# Editing a minibinder against ADP-ribosylation/crystallin J1

The starting design is an 83-residue minibinder that lays its third helix across its target, ADP-ribosylation/crystallin J1. Every structure and binding outcome here is a computed prediction, not an assay result.

Target: MNNTTILFRPIGQKELDLIVASSYTAFPPRLAYQPIFYPVLNEAYAVQIARDWNTKDQASSYVDYVTKFRVKKDFLDQYTVQTVGSSQHQEYWIPTEELAEFNANIIGKIEIIAEFRADEEKC

Starting binder: MSEFIKEEAKKFVELAKNPNATEEDFQRLADEIIEQGEKKGSNMNEVMNLARIVAFLGGKKVSKEKKLKMAEEILRSVGDYFQ

Structure prediction before any mutation:
Amino acid sequence: MNNTTILFRPIGQKELDLIVASSYTAFPPRLAYQPIFYPVLNEAYAVQIARDWNTKDQASSYVDYVTKFRVKKDFLDQYTVQTVGSSQHQEYWIPTEELAEFNANIIGKIEIIAEFRADEEKC
Amino acid sequence: MSEFIKEEAKKFVELAKNPNATEEDFQRLADEIIEQGEKKGSNMNEVMNLARIVAFLGGKKVSKEKKLKMAEEILRSVGDYFQ
Repeated sequence: MNNTTILFRPIGQKELDLIVASSYTAFPPRLAYQPIFYPVLNEAYAVQIARDWNTKDQASSYVDYVTKFRVKKDFLDQYTVQTVGSSQHQEYWIPTEELAEFNANIIGKIEIIAEFRADEEKC
Repeated sequence: MSEFIKEEAKKFVELAKNPNATEEDFQRLADEIIEQGEKKGSNMNEVMNLARIVAFLGGKKVSKEKKLKMAEEILRSVGDYFQ
């Protein structure tokens, strides 16, 4: 049986490099002062974040990716689905200190399903 | 660092200090951050990150002591974190 839930996460190049170093098995720790890791349930929302929001951030080098992965549903059941802004914007909020356990419940490998580049650095 | 983000982080600290603040008050602040951030054309990565943190830390599972501690740490670090 077992049920998995498909989740998505937009990432920048630095995070992709760390995921590659893990052989596509784990997301890296969050930056300081970020208390949550927030994978999203809707692919279009992940694309909006990567294409429209993150590619405008110089810290990401204007390149963003969307990842797709599967997590054991019985592990996820301890968390509540959160809606942020629009009713279509659903995500989980995983405390950063629980990220290692979250990674251990990923089934299969983290897939890179899209890549977006912003326009050339301005002018 | 964005002045909008800094101002909203200050509101979060004040809410965390308020003994009468409810979970709904934190949720309302998170919603306001998103709405106003979108209207002002703010960096939506920063806007959404702060909104998530406010909503998460304002929830029932987080003690009032932890809410205040984390809010103050976030405000103190806003210039470094969001640069």

On binder helix 3, Met44 and Met48 rest against target Trp53, Arg52 pairs with target Glu91, and Ala55 and Phe56 meet target Trp93. Helix 2 reaches target Val84, and helix 4 lies against target Tyr33.

Edits always change the binder. Each variant is compared with the parent sequence, the best design so far.

## 1. Mid-helix 3

Problem: Arg52 forms a salt bridge with target Glu91 and a hydrogen bond with target Tyr45, while Ile53 touches target Pro35. What do Arg52→Tyr and Ile53→Val do?

Solution: They are expected to hurt. No reliable binding pose emerges, so losing the salt bridge is only a possible cause.

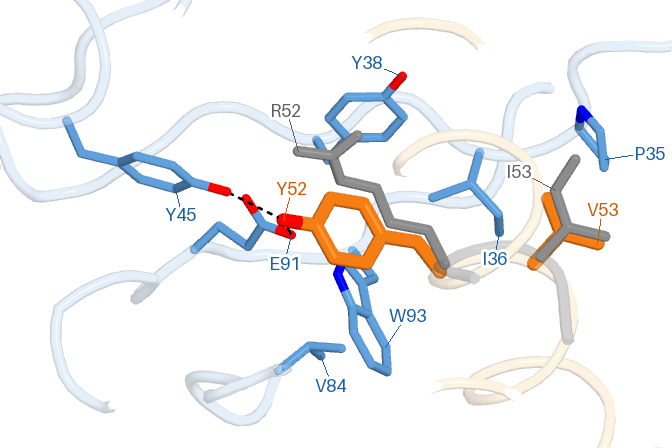
Arg52→Tyr and Ile53→Val (old side chains gray, new orange) near target Pro35, Tyr45 and Glu91 (blue). Only one of the repeated predictions is pictured each time, with dashes for its possible hydrogen bonds; the text counts only contacts that most of the models share.

## 2. Along helix 3

Problem: Asn45 and Asn49 hydrogen-bond to target Asp57 and Tyr38, respectively. What if Asn45→His and Asn49→Val accompany Arg52→Tyr and Ile53→Asn?

Solution: The predicted effect is negative. The binder's placement is uncertain, perhaps because several polar contacts are disturbed together.

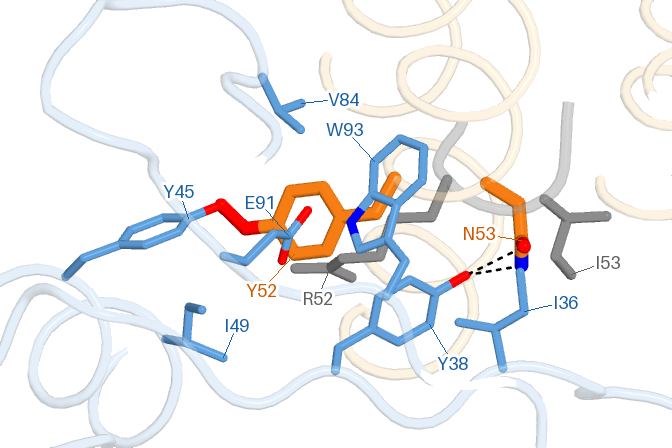
Arg52→Tyr and Ile53→Asn near target Ile36, Tyr38 and Glu91.

## 3. Positions 45 and 53

Problem: Asn45 bonds to target Asp57, and Ile53 touches only target Pro35. How do Asn45→Ala and Ile53→Tyr fare?

Solution: They are expected to help greatly, and this variant becomes the parent sequence. Ala45 rests on target Asp57, while Tyr53 spans target Gln34, Pro35 and Ile36. A broad ring plausibly covers this loop better, though the edits are not separated here.

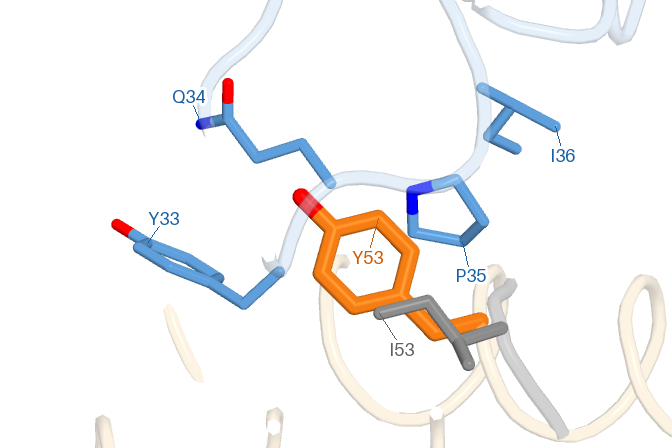
Ile53→Tyr beside target Gln34, Pro35 and Ile36.

## 4. The helix 3 aromatics

Problem: Near Tyr53, Phe56 covers target Pro35, Ile36, Trp93 and Pro95. What follows from Tyr53→Ile and Phe56→Tyr?

Solution: The predicted effect is strongly negative. Ile53 reaches only target Pro35, and Tyr56 loses target Pro95. Reduced packing at either site could be responsible.

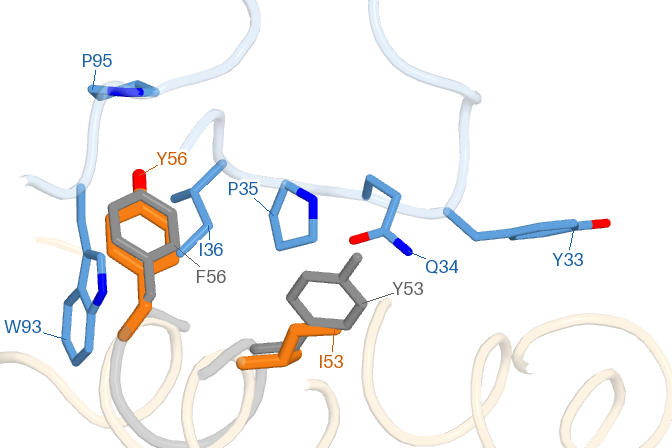
Phe56→Tyr and Tyr53→Ile near target Pro35, Trp93 and Pro95.

## 5. Positions 34 and 57

Problem: Ile34 on helix 2 touches target Val84, and Leu57 on helix 3 touches target Pro35. What about Ile34→Arg with Leu57→Met?

Solution: This pair is expected to hurt badly, and the complex cannot be modelled with confidence. Arginine's charge may be a poor match for nonpolar valine.

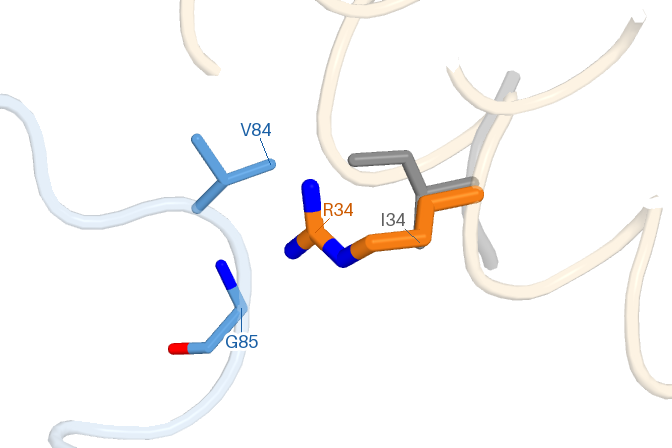
Ile34→Arg beside target Val84 and Gly85.

## 6. Across the helices

Problem: Gln36 lacks a steady partner, Tyr53 covers the target's Pro35 loop, and helix 4's Glu73 and Ser77 touch target Tyr33. What do Gln36→Glu, Tyr53→Ala, Glu73→Arg and Ser77→His do?

Solution: They are expected to hurt. Arg73 gains a hydrogen bond to target Ala32's backbone, but Ala53 retains only target Pro35. Losing the ring probably outweighs that gain.

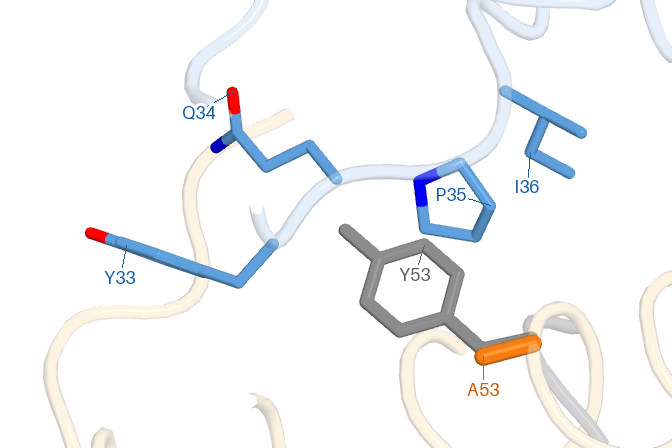
Tyr53→Ala beside target Gln34, Pro35 and Ile36.

## 7. Positions 43 and 74

Problem: Loop residue Asn43 hydrogen-bonds to target Asp57, and Ile74 on helix 4 meets target Tyr33. How do Asn43→Ser and Ile74→Asn fare?

Solution: The predicted effect is strongly negative, with no dependable pose. Serine may be too short for that bond, or asparagine too polar to replace isoleucine.

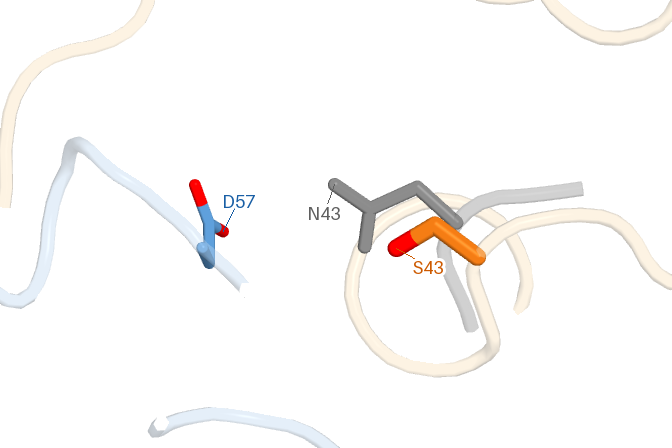
Asn43→Ser near target Asp57.

## 8. Position 81

Problem: Tyr81, in the C-terminal tail, has no steady target contact in the parent sequence. What does Tyr81→Asp do?

Solution: It is expected to help and is carried forward. The backbones of binder Asp81 and Gln83 now hydrogen-bond to target Tyr33, suggesting that a smaller side chain lets the tail settle closer.

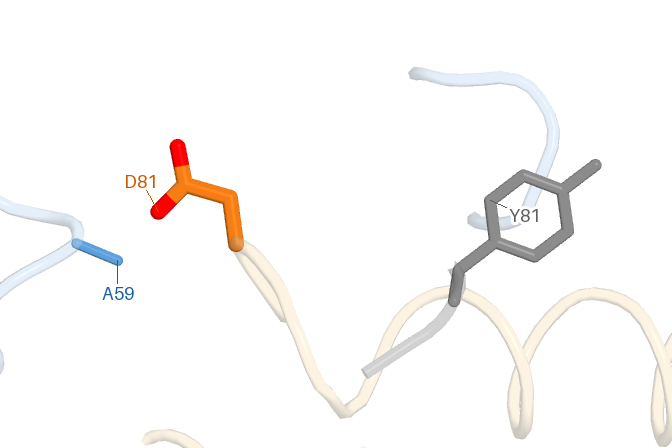
Tyr81→Asp near target Ala59, with the old binder overlaid on the new pose.

## 9. Position 83

Problem: Gln83's backbone bonds to target Tyr33 and Gln34. What happens with the shorter amide of Gln83→Asn?

Solution: The predicted effect is negative. Asn83 keeps target Gln34 and gains a hydrogen bond to target Asp57, which apparently does not repay losing target Tyr33.

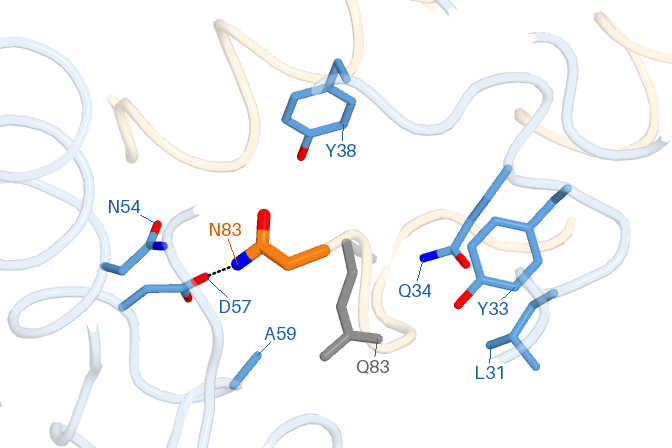
Gln83→Asn near target Tyr33, Gln34 and Asp57.

## 10. Leucine and aromatic rings

Problem: Met44 touches target Trp53, Glu46 sits near like-charged target Asp57, Ile74 grazes target Tyr33, and Gln83 bonds to that same loop. What about Met44→Leu, Glu46→Tyr, Ile74→Tyr and Gln83→Phe?

Solution: Together they are expected to hurt greatly. The rings might crowd the interface, but the pose is too uncertain to tell.

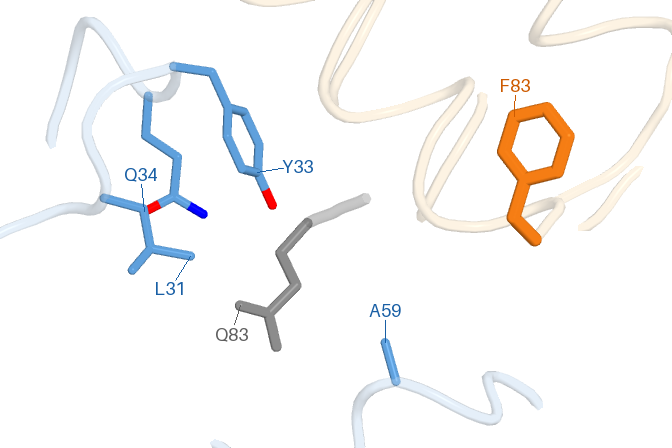
Gln83→Phe near target Tyr33 and Gln34, with the variant overlaid on the earlier pose.

## 11. Position 77

Problem: Ser77 lies against target Tyr33. Does Ser77→Asn matter?

Solution: The predicted effect is about neutral, so the parent sequence stays. Asn77, also small and polar, keeps the same contact.

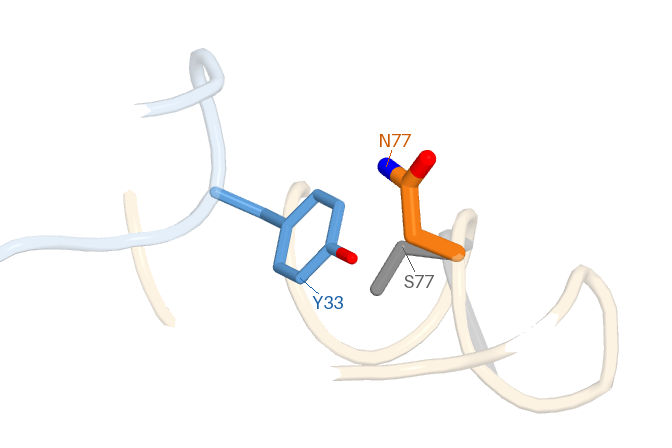
Ser77→Asn beside target Tyr33.

## 12. Changing charges

Problem: Met44 and Ala45 touch target Trp53, Ala45 also meets target Asp57, Ser77 touches target Tyr33, and Glu24 has no steady partner. How do Glu24→Lys, Met44→Glu, Ala45→Glu and Ser77→Leu fare?

Solution: The predicted effect is strongly negative. Glu44 gains a salt bridge with target Lys56, but Glu45 sits close to target Asp57, which loses its bond to binder Asn43. Repulsion between the acids likely contributes.

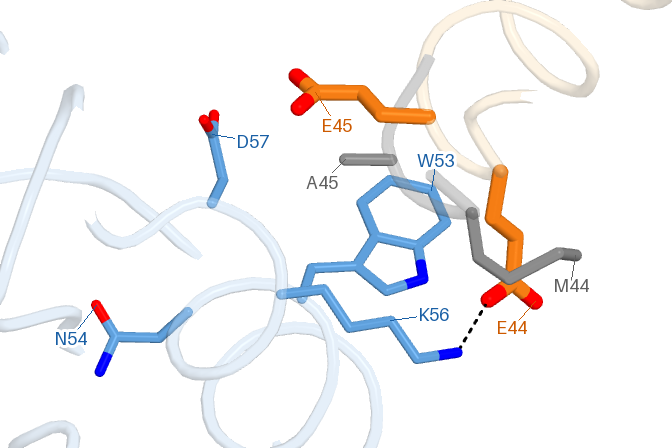
Ala45→Glu and Met44→Glu near target Trp53, Lys56 and Asp57.

## 13. Helix 4 and the tail

Problem: Lys66 pairs with target Glu97, Ser77 and Gln83 contact target Tyr33, and Asp80 makes no lasting contact. What do Lys66→Tyr, Ser77→Asn, Asp80→Lys and Gln83→Asn do?

Solution: They are expected to help, and all enter the parent sequence. Tyr66 gives up the salt bridge, while Lys80 leans on target Tyr33. Asn83 hydrogen-bonds to target Tyr38, Asn54 and the Pro10 backbone, and through its own backbone to target Arg9 and Arg30. Since Gln83→Asn alone is unfavorable, this network probably depends on the accompanying edits.

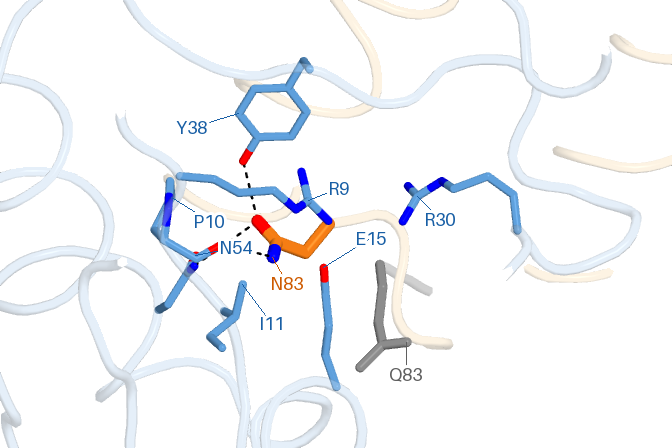
Gln83→Asn near target Arg9, Arg30, Tyr38 and Asn54, with the old binder overlaid on the new pose.

## 14. Positions 56 and 83

Problem: Phe56 sits among nonpolar target residues, and Asn83 holds its polar network. What follows from Phe56→Arg and Asn83→Ala?

Solution: This variant is expected to hurt badly. Arg56 loses target Pro35 and Pro95, and Ala83 can hydrogen-bond only through its backbone. Both losses may matter.

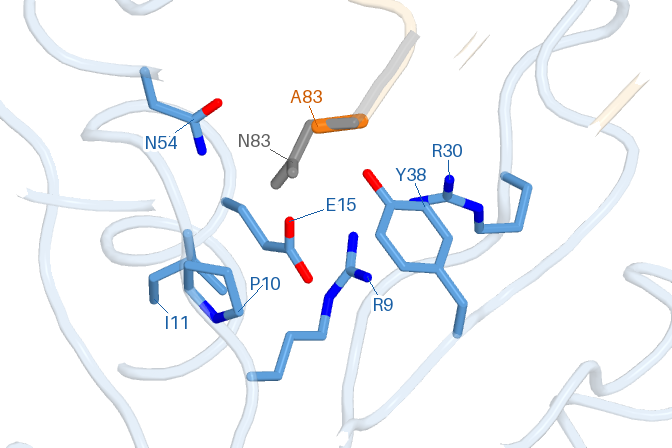
Asn83→Ala near target Arg9, Arg30, Tyr38 and Asn54.

## 15. Position 68

Problem: Leu68 on helix 4 has no regular target partner. What does Leu68→Val change?

Solution: Predicted binding is essentially unchanged, and the edit is not kept. Val68 also stays off the interface.

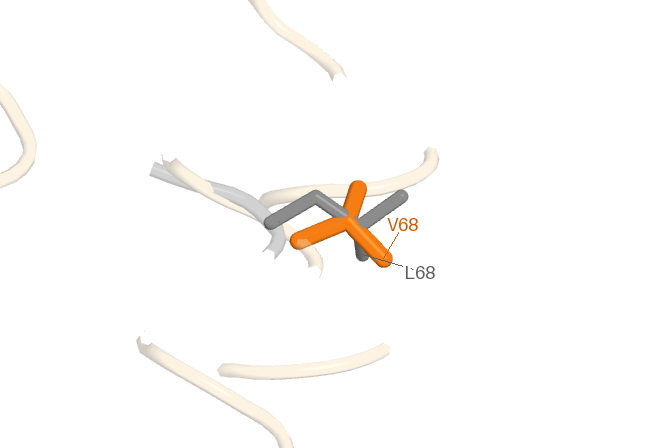
Leu68→Val, with no target residue close enough to show.

## 16. Helices and tail

Problem: Ala45 touches target Trp53 and Asp57, Lys80 and (faintly) Ile74 touch target Tyr33, and Asp81's backbone bonds to target Gln34. What about Ala45→Gly, Ile74→His, Lys80→Thr and Asp81→His?

Solution: The predicted effect is strongly negative. Those contacts fade or vanish, and binder Asn83 loses target Arg9. The tail seems to loosen, and glycine may also destabilize helix 3.

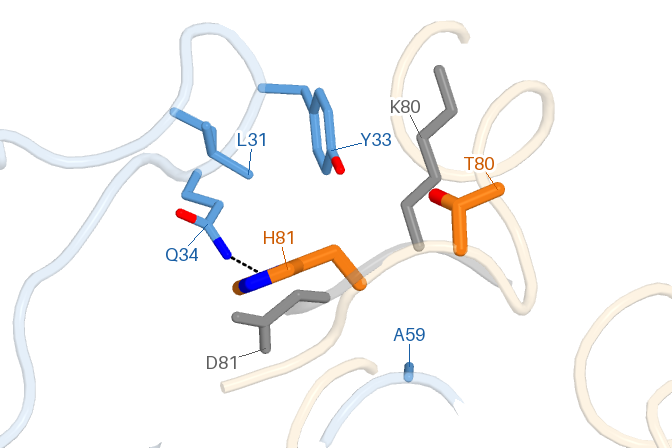
Asp81→His and Lys80→Thr near target Tyr33, Gln34 and Ala59.

## 17. Position 52

Problem: Arg52 bonds to target Glu91 and Tyr45 while lying against target Ile36, Tyr38 and Trp93. How does Arg52→Met fare?

Solution: It is expected to hurt greatly. Met52 fits against target Tyr38, Val84 and Trp93 but makes neither polar bond, suggesting that this site needs arginine's charged tip.

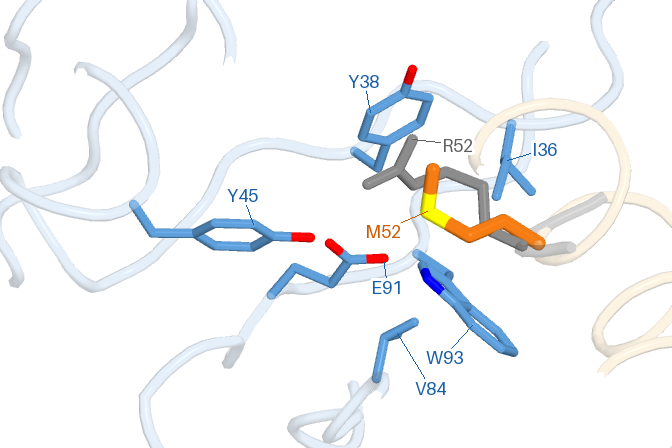
Arg52→Met among target Tyr38, Tyr45, Glu91 and Trp93.

## 18. Scattered positions

Problem: Glu46 sits near acidic target Asp57, while Asn20, Ser42 and Lys64 lack steady target contacts. What do Asn20→Ser, Ser42→Glu, Glu46→Gln and Lys64→Pro do?

Solution: The predicted effect is roughly neutral, leaving the parent sequence in place. Gln46 trades repulsion for a hydrogen bond to target Asp57; the contacts do not explain why no benefit follows.

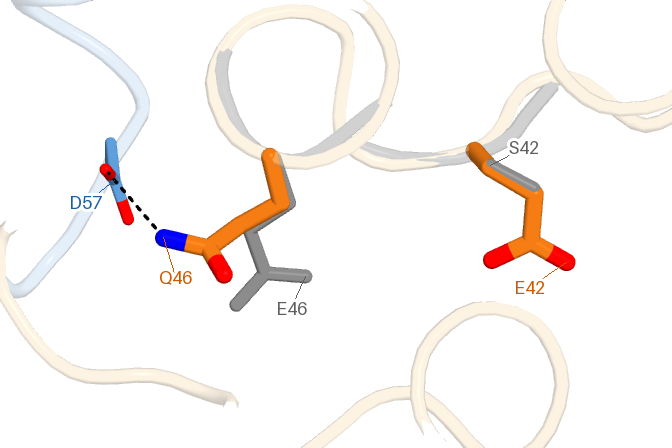
Glu46→Gln and Ser42→Glu near target Asp57.

## 19. Helices 2 and 3

Problem: Ile34 touches target Val84, Met44 touches target Trp53, and Tyr53 and Phe56 cover target Pro35 and Ile36. How do Ile34→Asn, Met44→Tyr, Tyr53→His and Phe56→Ser fare?

Solution: They are expected to hurt badly. His53 and Ser56 hydrogen-bond to target Tyr38 but leave the target's Pro35 loop, and Tyr44 shifts to target Gln48 and Asp52. The new polar bonds apparently cannot replace the lost packing.

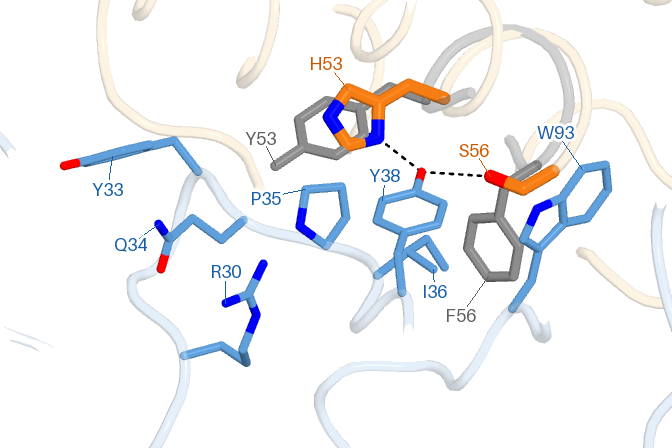
Phe56→Ser and Tyr53→His near target Pro35, Tyr38 and Trp93.

## What this target wants

The best design is variant 13, predicted to bind far better than the start. It carries Asn45→Ala, Ile53→Tyr, Lys66→Tyr, Ser77→Asn, Asp80→Lys, Tyr81→Asp and Gln83→Asn.

Final binder: MSEFIKEEAKKFVELAKNPNATEEDFQRLADEIIEQGEKKGSNMAEVMNLARYVAFLGGKKVSKEYKLKMAEEILRNVGKDFN

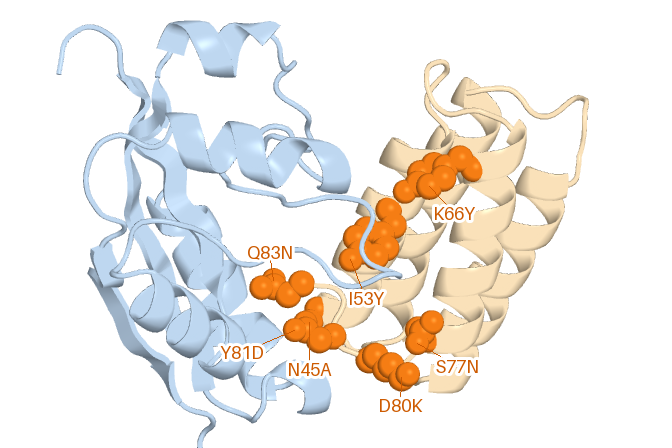
The final complex, with the target pale blue, the binder pale orange and side chains changed from the start as orange spheres.

The predictions favor a binder helix 3 with arginine at 52 for target Glu91 and Tyr45, tyrosine at 53 over the target's Pro35 loop, and phenylalanine at 56 against target Trp93 and Pro95. Nonpolar binder side chains at 34, 44 and 48, with alanine at 45, cover target Val84 and Trp53, while binder Asn43 bonds to target Asp57.

In the binder's tail they favor aspartate at 81, with asparagine at 83 paying off only alongside its companion edits. They disfavor removing the charge at binder position 52 and, judging from combined edits, losing the rings at 53 and 56 or placing an acid at 45 beside target Asp57.